# Variants of a minibinder against a BFD-like domain

The target was a BFD-like [2Fe-2S]-binding domain-containing protein from Planctomycetota.

Target sequence: MDDDDNLCLCFHVSKRKVIQYIRVNKPTVASQLSECYGAGTGCGWCRPFLKRLMDQAEPESVELPDPQNYASDRAVYREQKREAENR

Starting binder sequence: NNNPFAYYLGRGPAMQDEALEIFEDGTNNFEEWYKVLKAQGMSEIDRKHLIRHVRRFISDIDIALQKIKSSRKRRKLRSLRRRLKRLLKKILQ

Backbone model:
């Protein structure tokens, strides 16, 4: 995943914007990342990856999936979650 | 600006449908988040953040209701708003 790829696909929040938010605002809990254009407050898929960035001293060094696998895995996640909620 | 749904609301019926899916996903996630946090003992930091997220979604639904004309989509949005208002009441106890 490159810096210009979207980490939050619901609200189109790039990896770069999340890392810049972390560097400038120095959040202490991952739920604060929602101040970065609502990241993590939609489908919920990106929340583990947001936490991974928060937990690293150098978030730029975090290995994240490539955008095709990331998007396809998100689609599976949303479908599975919807089936569990709707029967 | 800080309306995360603005991208969807101005881009036609298919994108409005995506916005509704995201509103529903978020509502379901906040309800589950509350259940988990309540069971574990909800910290004041978690309570504050959950309140802020739920209030933001209610506000975003109100904006969506100003822009979406479909009666069916509006009924869904009002239903989600009602669920979020009930959740907010539980969080605020």
């Amino acid at each position: 995943m490159d810096d210009d790829d979207n980490l939050c696909l619901c609200f189109h929040v790039s990896k770069r914007k999340v890392i810049q938010y972390i560097r400038v605002n120095k959040p202490t809990v991952a739920s604060q990342l929602s101040e970065c254009y609502g990241a993590g407050t939609g489908c919920g898929w990106c929340r583990p990856f947001l936490k991974r960035l928060m937990d690293q001293a150098e978030p730029e060094s975090v290995e994240l999936p490539d955008p095709q696998n990331y998007a396809s895995d998100r689609a599976v996640y949303r479908e599975q979650k919807r089936e569990a909620e709707n029967r | 600006n800080n309306n995360p749904f603005a991208y969807y609301l101005g881009r036609g019926p298919a994108m409005q449908d995506e916005a509704l899916e995201i509103f529903e996903d978020g509502t379901n996630n906040f309800e589950e988040w509350y259940k988990v946090l309540k069971a574990q003992g909800m910290s004041e930091i978690d309570r504050k953040h959950l309140i802020r997220h739920v209030r933001r979604f209610i506000s975003d639904i109100d904006i969506a209701l100003q822009k979406i004309k479909s009666s069916r989509k509006r009924r869904k949005l009002r239903s989600l708003r009602r669920r979020l208002k009930r959740l907010l009441k539980k969080i605020l106890q």

All structures and binding outcomes described here were computed, not measured.

## 1. D25W

D25, in binder helix 2, lay against target C43 and formed salt bridges with R78 and R82, close to the like charge of target E85. If D25W were made, binding would probably be severely compromised. The variant could not be placed reliably on the target. Presumably a bulky, neutral indole suited this spot between a loop and arginines poorly.

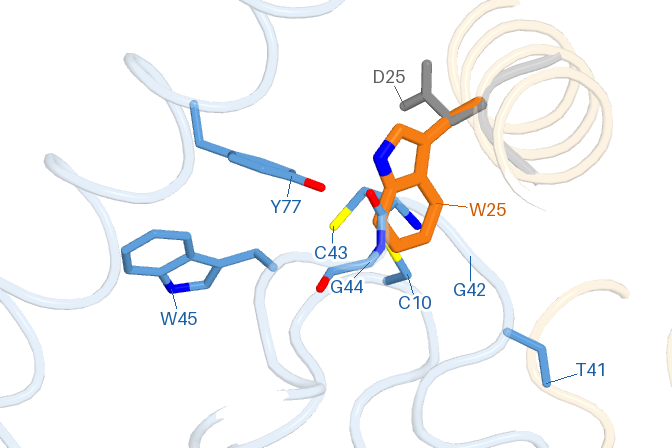
D25W laid onto the earlier design's pose, with the old side chain gray, the new one orange and target residues, including G42, C43 and W45, blue. These views use one predicted model apiece and draw its polar contacts as dashes; the text goes by what most predictions agree on, which may be fewer bonds.

## 2. Y8F

In binder helix 1, Y8 rested on target C10 and hydrogen-bonded to its backbone. Y8F seemed to diminish predicted affinity, and its binding mode was uncertain. Phenylalanine lacks only the hydroxyl, which pointed to the backbone hydrogen bond as the important loss.

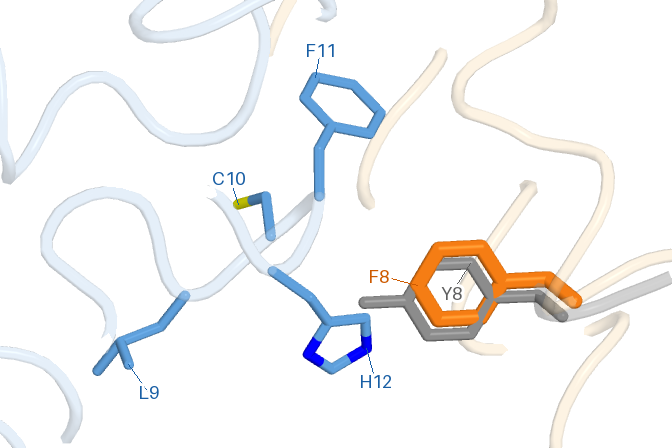
Y8F beside target L9, C10, F11 and H12.

## 3. E21Q

Next came E21Q, in helix 2, where the glutamate paired with target R78 and leaned on R82. Predicted binding hardly changed, and the starting design was retained. Q21 still touched R82 without the salt bridge, while contacts shifted at binder Y8, H49, R52 and F57. The charge here appeared dispensable.

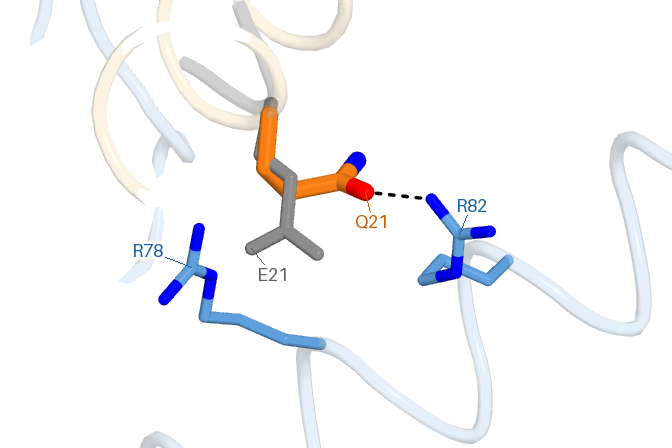
E21Q with target R78 and R82.

## 4. Y8S

This replacement removed the ring that lay against target C10 and carried the hydroxyl to its backbone. Bearing Y8S, the binder was predicted to bind less strongly. No dependable arrangement of the complex emerged. Serine has a hydroxyl too, but was probably too short to deliver it to the same place.

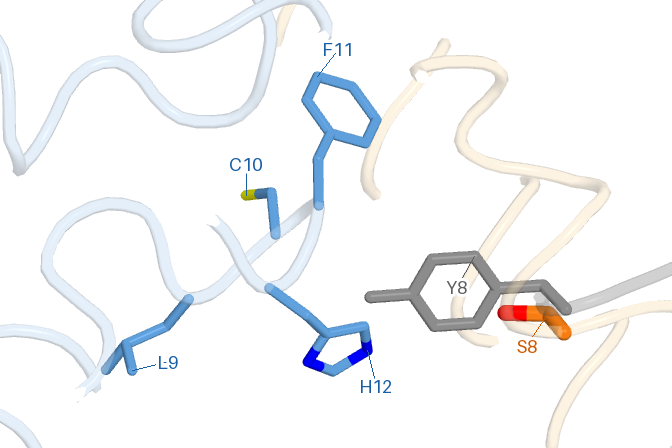
Y8S laid onto the earlier design's pose, beside target L9 through H12.

## 5. D25G

D25G deleted the side chain that met target C43, R78 and R82. Here the replacement lowered predicted binding, leaving the binder's position unsettled. Since glycine cannot crowd anything, the lost carboxylate was a likely cause, although glycine may also have loosened helix 2.

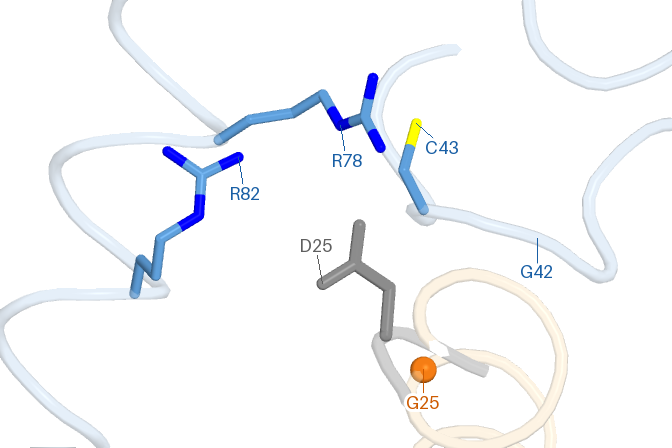
D25G with target G42, C43, R78 and R82.

## 6. H49V

H49, in binder helix 3, sat against target S31 and hydrogen-bonded to it. The binder with H49V was a stronger predicted hit than the start and became the best design so far. V49 nestled against target Q32 instead. A compact nonpolar group may have fitted this target helix well enough to outweigh the lost hydrogen bond.

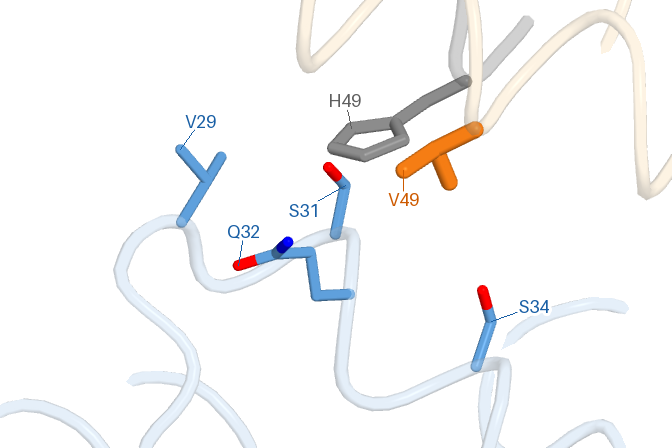
H49V with target V29, S31, Q32 and S34.

## 7. I45F

A turn earlier in helix 3, I45 touched target Q32. If I45F were made, binding would probably be compromised, so isoleucine stayed. The ring reached target V29 as well as Q32, and the contacts alone did not explain the decline. Touching more of the target need not mean fitting it better.

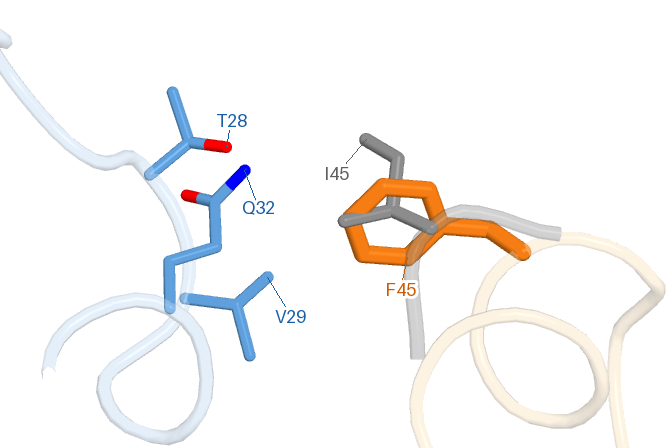
I45F with target T28, V29 and Q32.

## 8. Y8F

With V49 in place, binder Y8 still lay on target C10 and bonded to its backbone. Y8F again seemed to diminish predicted affinity. F8 only grazed target H12 and had lost C10, suggesting that the hydroxyl also held the ring in position.

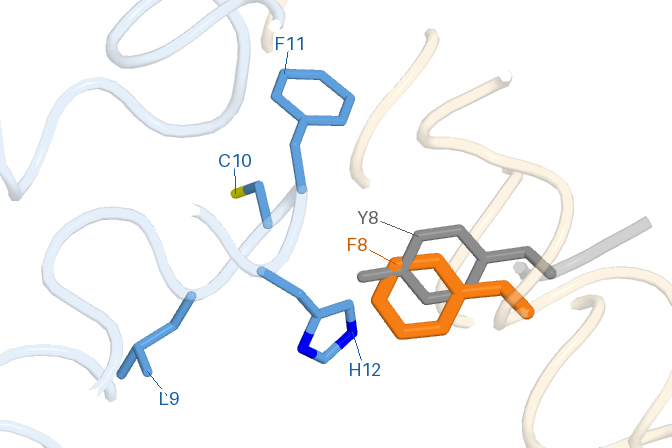
Y8F near target L9, C10, F11 and H12.

## 9. I22V

The next replacement, I22V, shortened a helix 2 side chain seated on target C10 and F11. It hurt predicted binding. Valine touched the same residues, so no lost partner accounted for the result; with one carbon fewer, it may have filled this hydrophobic patch less snugly.

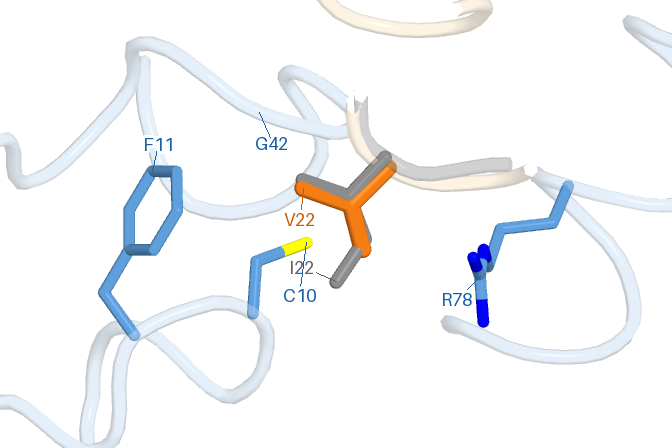
I22V with target C10, F11, G42 and R78.

## 10. E18Y

E18, in binder helix 2, formed a salt bridge with target R78. Bearing E18Y, the binder was expected to bind far less strongly. Its placement was too uncertain for contacts to be read. Loss of the charge pair, the bulk of the ring, or both could have been responsible.

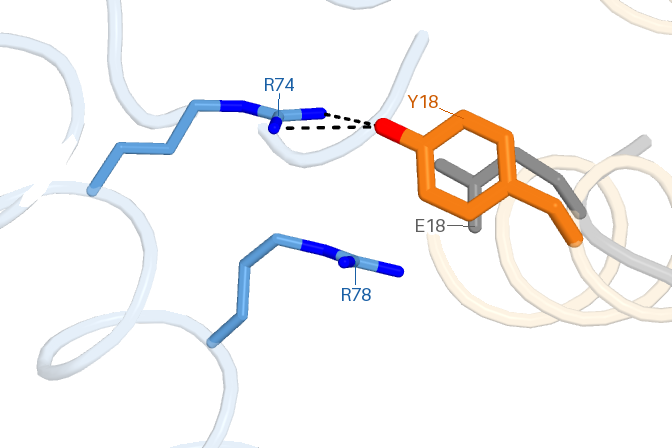
E18Y with target R74 and R78.

## 11. N29S

Farther along helix 2, N29 hydrogen-bonded to target K81 and to the backbone of G42 and C43. Here N29S lowered computed binding. Serine kept K81 but exchanged the loop backbone for target R47. That may have been a poor trade, although this variant could not show that the backbone bonds were essential.

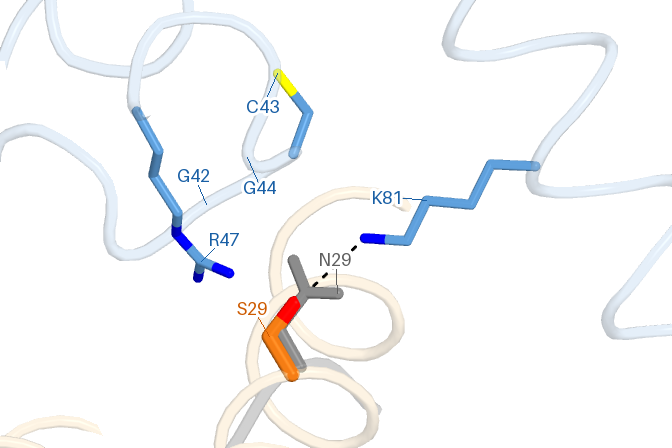
N29S with target G42, C43, G44, R47 and K81.

## 12. F57R

F57, in binder helix 3, rested against target T41. The binder with F57R was a stronger predicted hit than the best design so far, and R57 was carried forward with V49. Arginine hydrogen-bonded to both the side chain and the backbone of T41. It probably satisfied polar loop atoms that a phenyl ring could only cover.

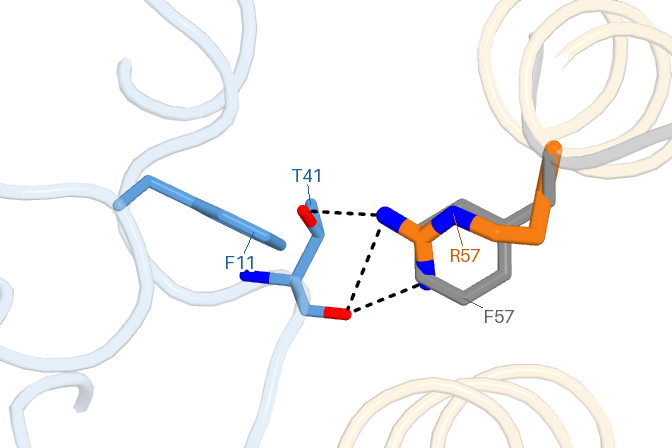
F57R with target F11 and T41.

## 13. E21W

In the updated design, binder E21 formed salt bridges with target R78 and R82. If E21W were made, binding would probably be badly compromised. The variant had no trustworthy docked position. Because neutral glutamine had been tolerated, the size and nonpolar character of tryptophan were likelier causes than the missing charge.

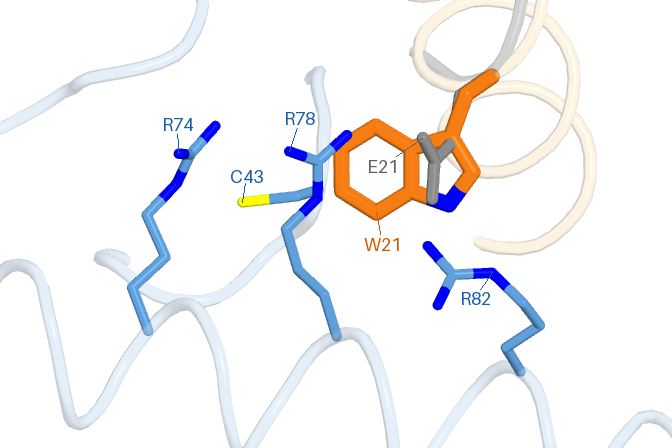
E21W laid onto the earlier design's pose, with target C43, R74, R78 and R82.

## 14. E21Q

E21Q neutralized the same glutamate, paired with target R78 and R82, while preserving its shape. It seemed to leave predicted affinity intact and was not carried forward. Q21 merely brushed the arginines, which again suggested that salt bridges from this position contributed little overall.

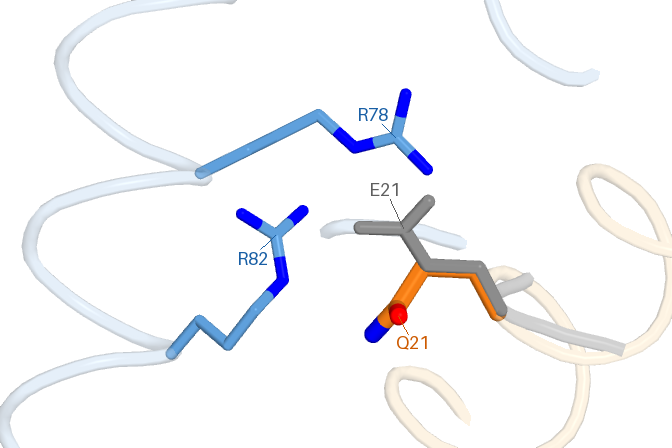
E21Q beside target R78 and R82.

## 15. D25E

Then came D25E, at an aspartate that now touched target C43, paired with R78 and remained near E85. It helped predicted binding and joined the best design so far. E25 kept C43 and R78 without the close approach to E85, while binder W33 lost contact with target S31. The longer side chain probably preserved the attraction that tryptophan and glycine had lacked, while easing repulsion.

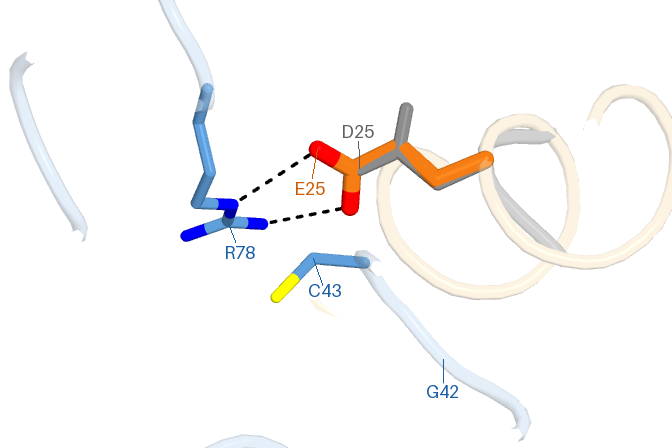
D25E with target G42, C43 and R78.

## 16. H53Q

In binder helix 3, H53 hydrogen-bonded to target S34 and lay against S34 and E35. Bearing H53Q, the binder was predicted to bind more strongly, and the replacement was kept. Q53 stayed against S34 but moved its hydrogen bond to E35. Binder Y8, W33 and V49 also gained contact with target H12, S31 and Q32, respectively, so the flexible amide may have let the wider interface settle.

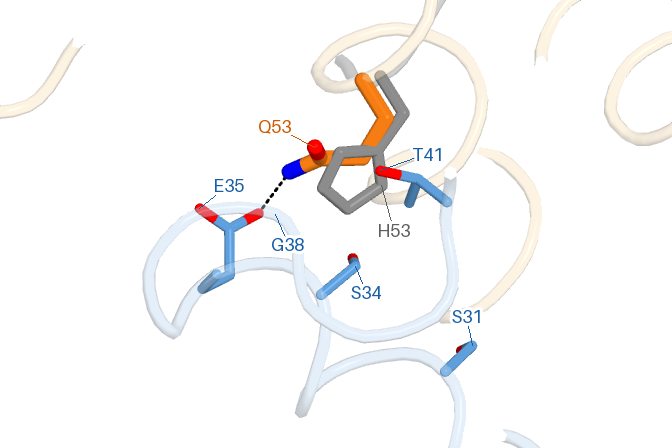
H53Q with target S31, S34, E35, G38 and T41.

## 17. N29G

N29G removed the amide that still bonded to target K81 and the backbone of G42 and C43. Here the replacement kept predicted binding about steady, and asparagine was retained. G29 only skimmed target R47, binder E32 came near the like-charged target E85, and binder I45 lost target V29. These contacts did not explain why glycine was tolerated when serine, in an earlier design, had not been.

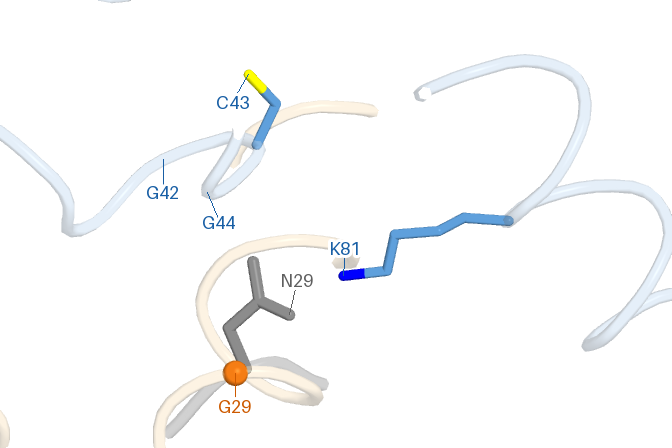
N29G with target G42, C43, G44 and K81.

## 18. S71P

S71, in binder helix 4, had no persistent contact with the target. The binder with S71P was a predicted hit comparable to the best design so far, which stayed unchanged. Proline likewise made no lasting contact, although binder R56 lost its salt bridge with target E35. Proline tends to disrupt helices, but perhaps lay too far from the interface to matter much.

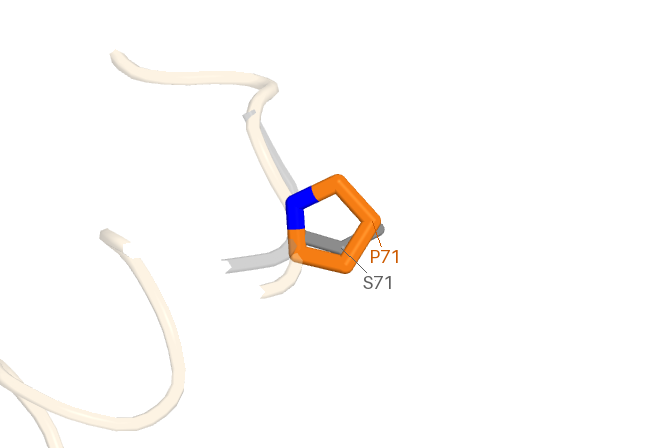
S71P, with no target residue near enough to be drawn.

## The final design

The best design overall combined D25E, H49V, H53Q and F57R. Its predicted binding was far better than that of the start, and its interface was modelled with confidence.

Final binder sequence: NNNPFAYYLGRGPAMQDEALEIFEEGTNNFEEWYKVLKAQGMSEIDRKVLIRQVRRRISDIDIALQKIKSSRKRRKLRSLRRRLKRLLKKILQ

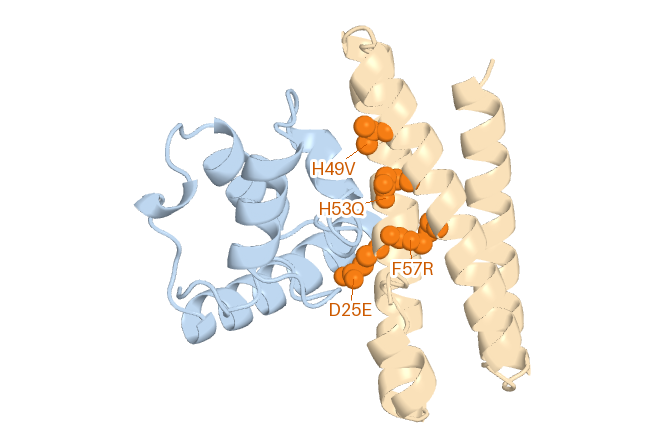
The whole final complex, with the target pale blue, the binder pale orange and side chains that differ from the start as orange spheres.

## What this target wants from a binder

At the target's C10–H12 loop, the predictions favored tyrosine at binder position 8, apparently for both its reach and its hydroxyl, and isoleucine over valine at 22. Binder P4, F5 and Y7 also covered this loop but were never varied.

Facing target R78, they favored acidic side chains at binder positions 18 and 25, with glutamate preferred to aspartate at 25. Position 21 accepted either glutamate or glutamine, and position 29 either asparagine or glycine, so not every modelled salt bridge or hydrogen bond appeared necessary.

Along binder helix 3, they favored compact aliphatic residues at 45 and 49 near target Q32, glutamine at 53 for target S34 and E35, and arginine at 57 to donate hydrogen bonds to target T41.

The predictions argued against phenylalanine or serine at binder position 8, glycine at 25 and serine at 29, and against an aromatic ring at 45. The heaviest predicted penalties came from putting large aromatics at 18, 21 or 25, opposite the target's arginines.